Nanobody design against a YbaB/EbfC family protein

This site asks a binder to cover nonpolar helix surface, including a methionine and a tryptophan, while accommodating the lysines, glutamines and acidic side chains around it. The target is a nucleoid-associated protein of the YbaB/EbfC family from unclassified Candidatus Peregrinibacteria. All structures and effects on binding here are computed predictions, not measurements.

Target sequence: MSVHMGLFDKAKNVYSIQKQAKAIKNELKKIHIEAESDGMKITMSGEQDFIECALTDELWTELTSSPYGKKKLGELFVKVAQKAVKKAQEIGSAKMKNIWGQLGG

Starting nanobody (VHH): QVQLQESGGGLVEAGGSLRLSCLGSGLTFRNGFMGWFRQAPGKEREFVASIDLYDGDINYADSVKGRFTISRDNAKNTVYLQMSSLKPEDTAVYYCAGLLVKDLFVWGQGTQVTVSS

Co-folded model of the target and the binder:
Amino acid sequence: MSVHMGLFDKAKNVYSIQKQAKAIKNELKKIHIEAESDGMKITMSGEQDFIECALTDELWTELTSSPYGKKKLGELFVKVAQKAVKKAQEIGSAKMKNIWGQLGG
Amino acid sequence: QVQLQESGGGLVEAGGSLRLSCLGSGLTFRNGFMGWFRQAPGKEREFVASIDLYDGDINYADSVKGRFTISRDNAKNTVYLQMSSLKPEDTAVYYCAGLLVKDLFVWGQGTQVTVSS
Repeated sequence: MSVHMGLFDKAKNVYSIQKQAKAIKNELKKIHIEAESDGMKITMSGEQDFIECALTDELWTELTSSPYGKKKLGELFVKVAQKAVKKAQEIGSAKMKNIWGQLGG
Repeated sequence: QVQLQESGGGLVEAGGSLRLSCLGSGLTFRNGFMGWFRQAPGKEREFVASIDLYDGDINYADSVKGRFTISRDNAKNTVYLQMSSLKPEDTAVYYCAGLLVKDLFVWGQGTQVTVSS
């Protein structure tokens, strides 16, 4: 099944790509990515929507018993959120790369 | 909602150069693919060039390798196609396209490039 896909197949390929992209978008909505560090866990969808941020009891006790707890909380959120975003971007990029290649790129 | 808008098309003599721009409104150029396609009269739309917004990987159609250069400016949400050594067979409507995680497959309106011999 090779190089005999001509002009007729190119038009079909574009339509197929649009359909596949919609399917991947729906799939990414259902994927939950978790990132965790130091007792904080952030859950994010494959479309990079934040779903939840959870703290363990141990982390909460540490934060509320320190004069630097507010600063630590903020720094930890940024760290864990960046990990979640990176994971979501990697998953999304990998899925889209396969589809984009079908367009010749 | 992402919208793509091309500009920079026009009439140019063979051997000349043009730079096309594709402005993306409402998007962050961080994830997905952007590229250029073209459609000559009576022909199917064909791939010209693309850039992977995540890792920067660039690809060209064989017919334009060495003559066209795709690039991007994330601060301006713009992708460029620098066209050099233009030939009459490069005459076409050039379309910007994106395959973006949140916005699916998006096309621009097109910009006419006409290369006279």

Numbering is sequential along each chain and follows no antibody scheme. Mutations are always in the binder. Each design is made from and compared with the parent sequence, the best one so far, which carries on unless a replacement is stated.

Design 1. D55F removes a CDR2 salt bridge to target K97, and L99E replaces a CDR3 leucine lying against target M96, I99 and W100. For this binder, the pair is predicted to hinder binding. No reliable pose emerges, but losing an ion pair and putting a charge against nonpolar side chains could both be costly.

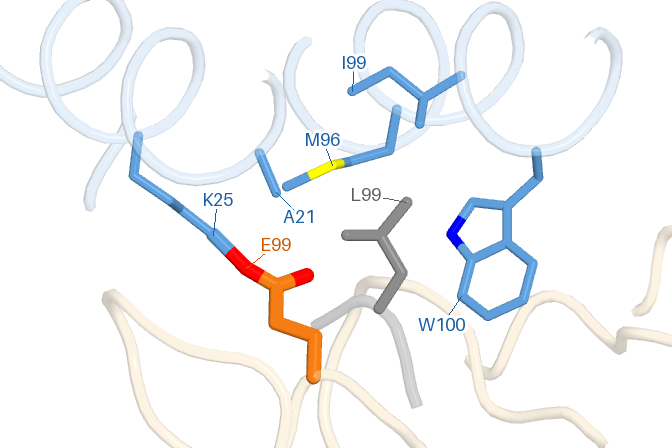
L99E near target M96, I99 and W100, with the old side chain gray, the new one orange and target residues blue. The close-ups each come from a single predicted structure, whose polar contacts are dashed; the text follows the consensus of the predictions, so the two can differ.

Design 2. F33N changes a CDR1 ring that contacts target M96, K97 and W100, while Y54F takes the hydroxyl from a CDR2 ring on target Q89, E90 and S93. With both, predicted affinity stays about where it was. F54 keeps the tyrosine's partners and N33 keeps only target W100. New contacts from binder D52 and D57 to target K97 may compensate.

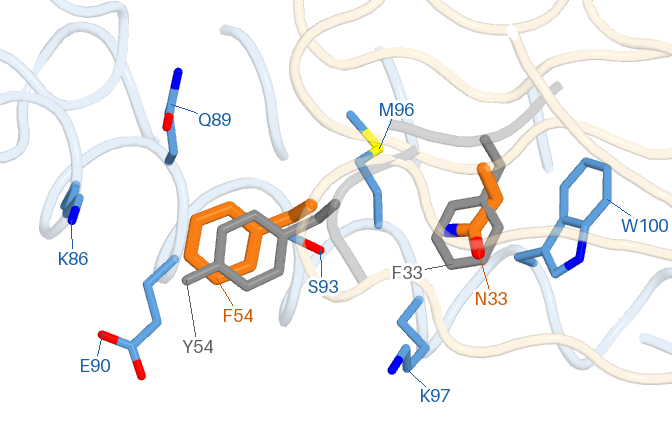
Y54F and F33N with target Q89, E90, S93, M96, K97 and W100.

Design 3. L99W enlarges the residue on target M96, I99 and W100, and L104D replaces a CDR3 leucine on target A21, K22 and K25. In this variant, the binder's modelled hold is stronger, and it becomes the parent sequence. The pose shifts: W99 keeps the leucine's partners and adds target A21 and I24, while D104 only grazes target K25. The indole may help by spanning nonpolar patches, though neither mutation is tested alone.

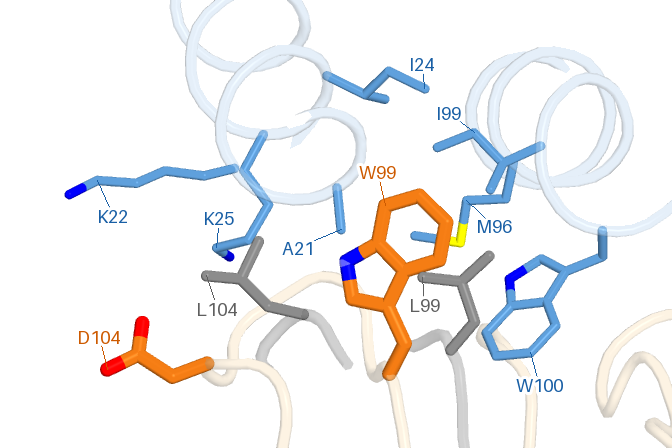
L99W and L104D with target A21, I24, K25, M96, I99 and W100.

Design 4. Y54H replaces the ring on target Q89, E90 and S93, now also hydrogen-bonded to E90. K102L replaces a CDR3 lysine that touches target E47 and bonds to the Q48 backbone. Relative to the parent sequence, this design is expected to bind worse. Its placement is uncertain, so lost hydrogen bonding is only a possible cause.

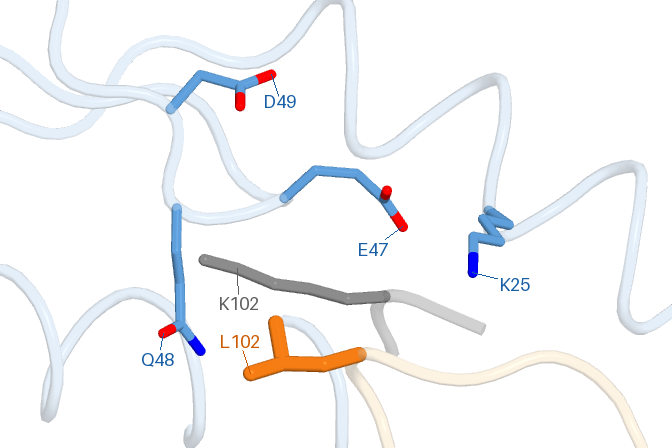
K102L beside target E47, Q48 and D49.

Design 5. D52E lengthens a CDR2 acid bonded to target S93 and K97, and K102R changes the lysine at target E47 and Q48. Against the parent sequence, predicted binding is roughly a tie. E52 keeps its hydrogen bond to target S93 but loses the K97 salt bridge, while R102 pairs with target D49. The gain may offset the loss.

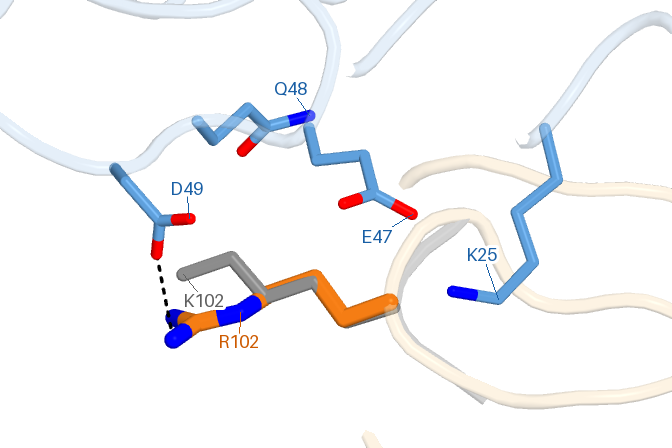
K102R beside target E47, Q48 and D49.

Design 6. In CDR3, V101I extends a side chain on target E47 and M96, and F105H replaces a ring on target Q18 and W100. Versus the parent sequence, this design is predicted to bind better, and both mutations carry forward. I101 adds target L28 and G92, and its backbone bonds to target K25. H105 retains only target Q18. Fuller packing at binder position 101 is a plausible contributor.

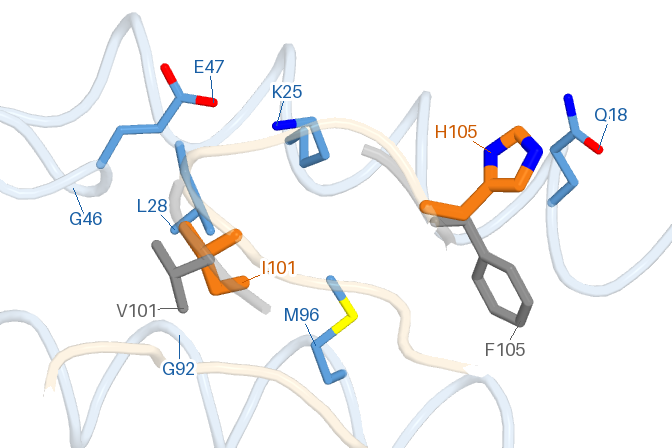
V101I and F105H with target Q18, K25, L28, E47, G92 and M96.

Design 7. F33L replaces the ring now on target I17, M96, I99 and W100, and W99M replaces the indole now on target V14, I17, Q18 and A21. For this binder, the pair is computed to be about binding-neutral. L33 keeps target M96 and W100, and M99 keeps target Q18 and A21. New packing by binder H105 and W107 may make up for the smaller side chains.

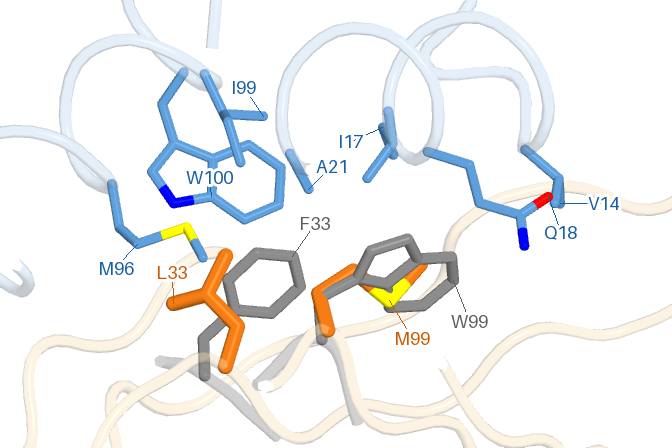
W99M and F33L with target I17, Q18, A21, M96 and W100.

Design 8. In CDR3, L100E replaces a leucine that just brushes target K25, and D103E lengthens a residue whose backbone bonds to that lysine. With these mutations, predicted affinity falls sharply. There is no dependable structure to explain why, but a nearby lysine evidently does not guarantee that an added acid helps.

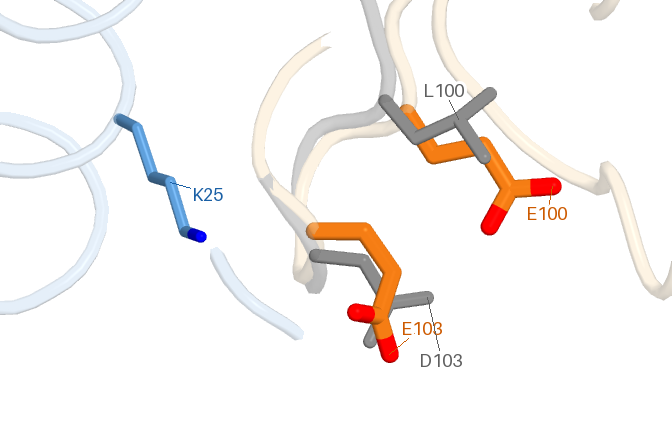
D103E and L100E around target K25.

Design 9. D52S removes the acid bonded to target S93 and K97, and I101R replaces the isoleucine among target L28, E47, G92 and M96. In this variant, the predicted hold is much weaker. The binder cannot be placed with confidence. Arginine may be too long and polar for that niche, and serine cannot form the salt bridge.

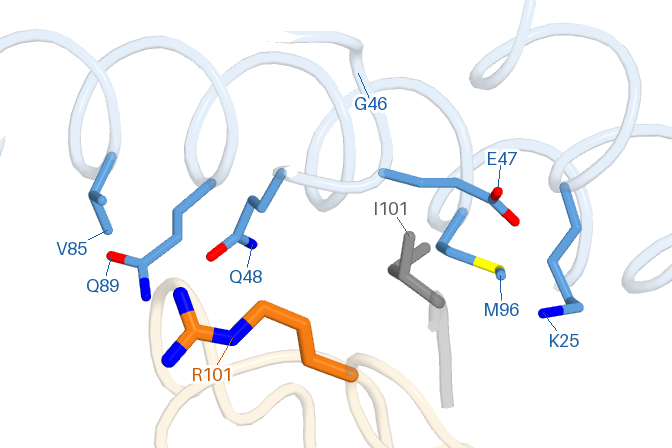
I101R laid onto the parent's pose, near target K25, E47, Q89 and M96.

Design 10. Y54G strips away the ring on target Q89, E90 and S93, and I101L moves the branch point of the side chain on target L28, E47, G92 and M96. Relative to the parent sequence, this design is expected to bind far worse. No clear pose results. Lost ring packing, a looser CDR2 or leucine's different shape could each contribute.

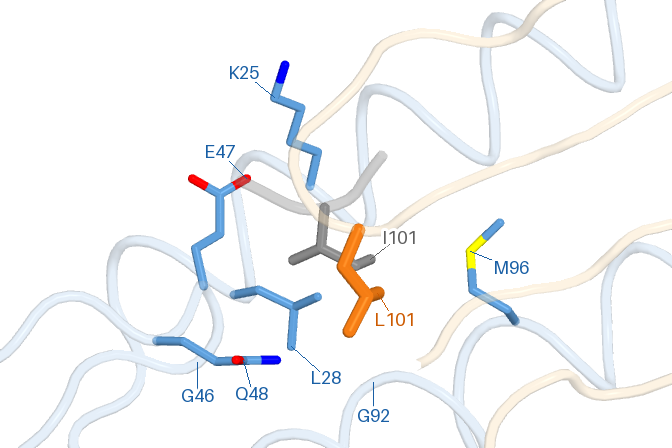
I101L among target L28, E47, G92 and M96.

Design 11. N31S shortens a CDR1 residue hydrogen-bonded to target Q48 and the Q89 backbone. I101V restores valine where isoleucine meets target K25, L28, E47, G92 and M96. In predicted binding, the advantage goes to the parent sequence. S31 keeps target Q48 but loses Q89, and V101 loses target G92 and the bond to K25. Both shorter residues seem to fit less completely.

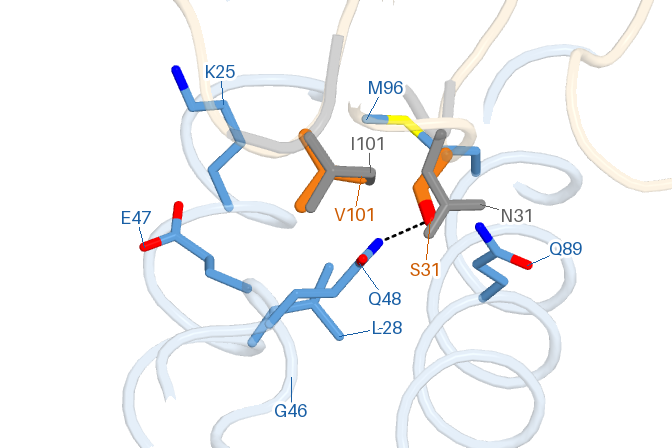
I101V and N31S with target L28, E47, Q48, Q89 and M96.

Design 12. Y54T replaces the ring on target Q89, E90 and S93, and K102V removes a lysine now paired with target D49. Versus the parent sequence, this design is predicted to bind far worse. Its geometry is unresolved, but these short, branched side chains probably replace neither the ring's surface nor the lysine's charge.

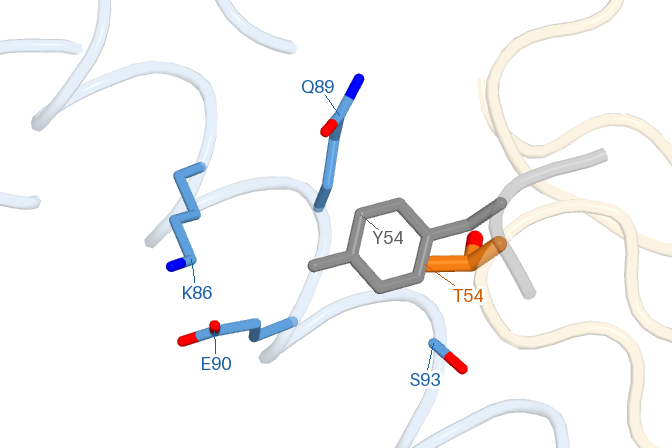
Y54T beside target Q89, E90 and S93.

Design 13. L100T changes the leucine in marginal contact with target K25, and K102H changes the partner of target D49. For this binder, the pair is predicted to hinder binding severely. No trustworthy pose is available. Histidine is short and mostly uncharged at neutral pH, so it is unlikely to sustain the salt bridge.

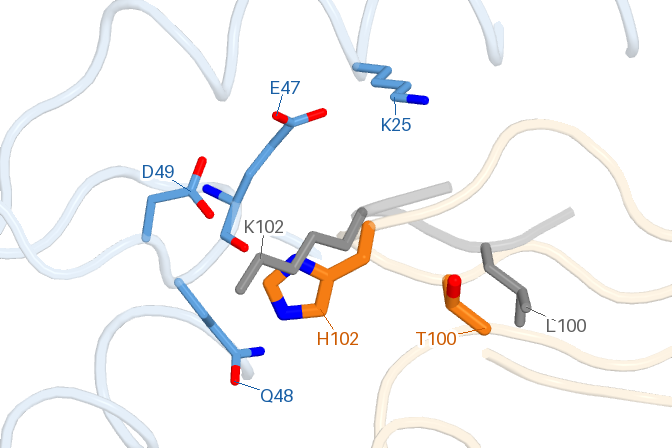
K102H and L100T with target K25, E47, Q48 and D49.

Design 14. D57R reverses a CDR2 charge at the edge of target K97, and I101P replaces the packed isoleucine whose backbone bonds to target K25. With these mutations, computed affinity falls steeply, and the complex is poorly defined. Proline may distort CDR3, and arginine may repel target K97.

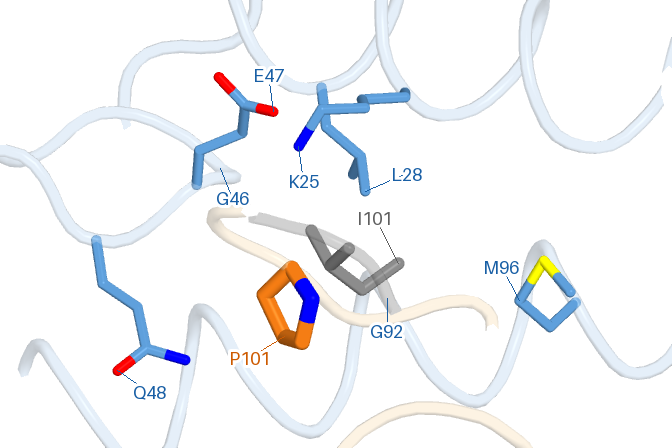
I101P among target K25, L28, E47, G92 and M96.

Design 15. F33P replaces the ring on target I17, M96, I99 and W100, and N59R replaces a CDR2 residue resting on that same tryptophan. In this variant, the modelled hold is far weaker. With no convincing pose, backbone strain from proline and crowding by arginine remain guesses.

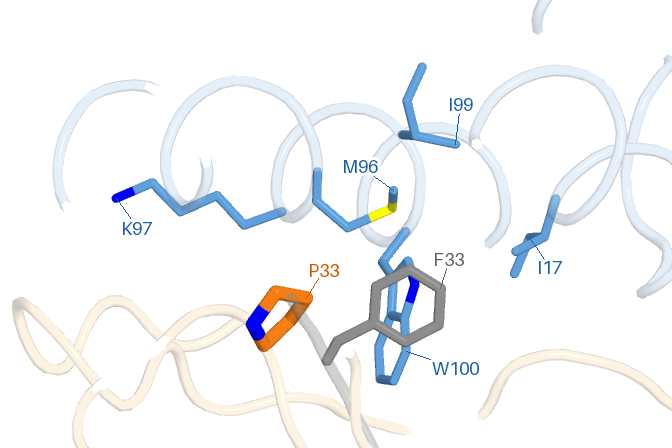
F33P near target I17, M96, I99 and W100.

Design 16. I101R changes the isoleucine on target L28, E47, G92 and M96, and D104E lengthens an acid that lightly touches target K25. Relative to the parent sequence, this design is expected to bind much worse, and it finds no settled pose. The resemblance to design 9 casts suspicion on the arginine, although both designs carry a second mutation.

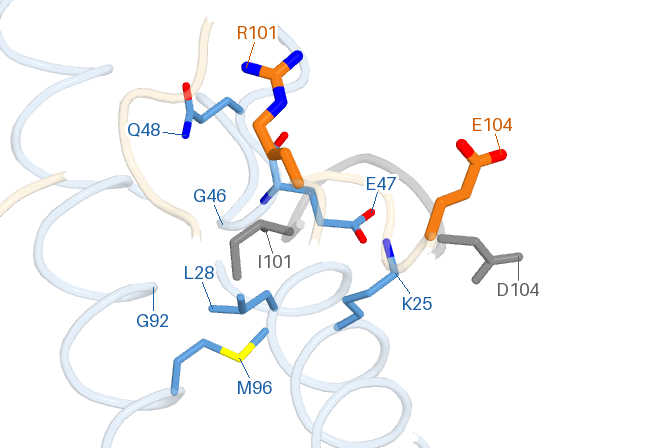
I101R and D104E laid onto the parent's pose, near target K25, L28, E47 and M96.

Design 17. Y54S removes the ring on target Q89, E90 and S93, and W99F shrinks the one on target V14, I17, Q18 and A21. The predicted advantage in binding lies with the parent sequence. S54 only hydrogen-bonds to target S93, while F99 gains target W100 but loses V14 and A21. Reduced coverage of the helices is the likely cost.

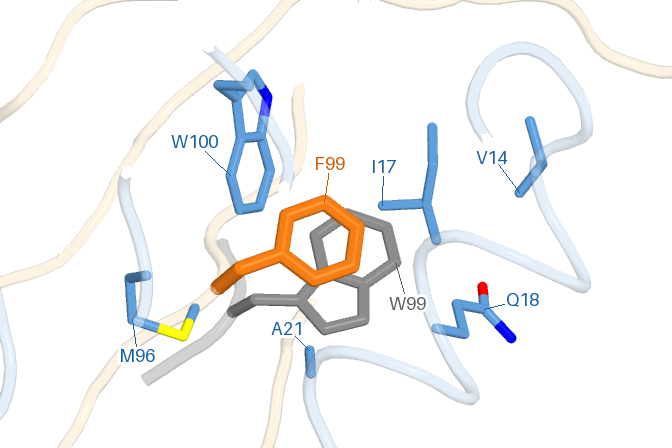
W99F with target V14, I17, Q18, A21 and W100.

Design 18. F33Q puts an amide in place of the ring on target I17, M96, I99 and W100, and I58T changes a CDR2 residue with no consistent target contact. Versus the parent sequence, this design is predicted to bind far better, and it becomes the new parent. Q33 lies against target M96, K97, I99 and W100 and hydrogen-bonds to that tryptophan, while binder W99 regains target I99 and W100. Glutamine may be long enough to combine packing with a polar bond, unlike the asparagine of design 2. T58 still has no lasting contact, but an indirect contribution cannot be excluded.

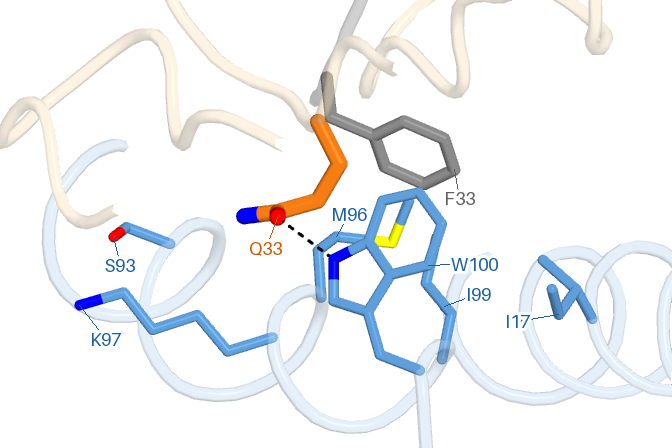
F33Q with target M96, K97, I99 and W100.

Design 19. S50L enlarges a CDR2 serine against target W100, and Y54H changes the ring on target Q89, E90 and S93. For this binder, the pair is predicted to hinder binding greatly. H54 keeps the same partners, but L50 meets target L103 instead of W100. Binder Q33 loses target K97 and I99, and binder F47 loses target W100, suggesting that leucine disturbs the fit around the tryptophan.

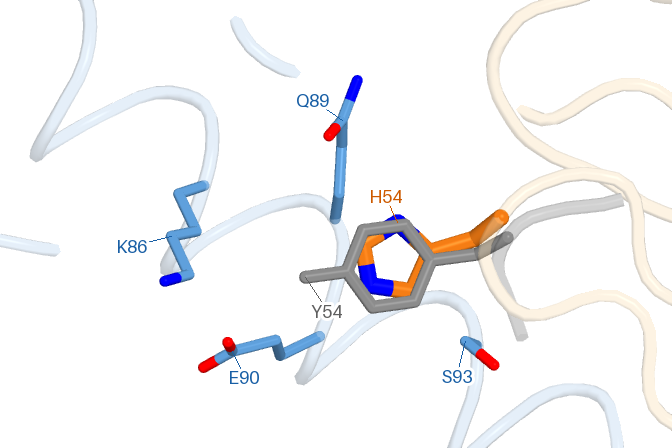
Y54H beside target Q89, E90 and S93.

The best sequence overall is design 18, which carries F33Q, I58T, L99W, V101I, L104D and F105H. It is predicted to bind far better than the starting nanobody, with a confidently modelled interface.

Final sequence: QVQLQESGGGLVEAGGSLRLSCLGSGLTFRNGQMGWFRQAPGKEREFVASIDLYDGDTNYADSVKGRFTISRDNAKNTVYLQMSSLKPEDTAVYYCAGWLIKDDHVWGQGTQVTVSS

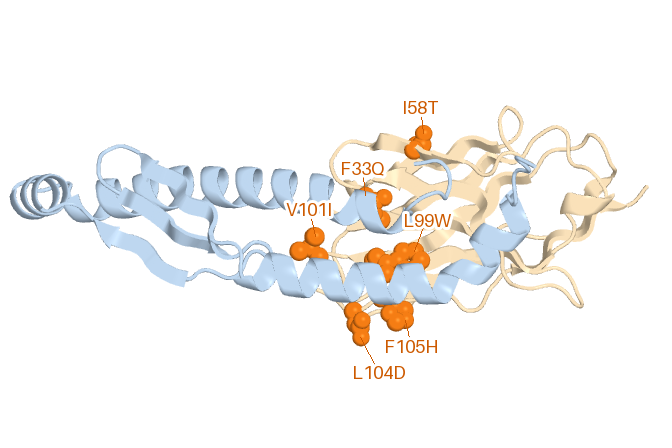
The final complex, with the target pale blue, the binder pale orange and side chains that differ from the start as orange spheres.

The predictions favor a binder that closely surrounds target W100 and its nonpolar neighbors. In the best design, binder Q33 supplies packing and a hydrogen bond, supported by framework F37 and F47 and a small S50. A large nonpolar residue at binder position 99 reaches target Q18 and A21, and isoleucine at 101 fits against target G92 and M96. Around this core, the preferred binder residues are tyrosine or phenylalanine at 54, asparagine at 31, acids at 52, 55 and 57 near target K97, and lysine or arginine at 102 facing target D49.

The predictions disfavor designs with acids at binder positions 99 or 100, proline at 33 or 101, arginine or leucine at 101, leucine at 50, histidine or small residues at 54, or no positive charge at 102. Because every design changes two residues, each single-position preference remains an inference.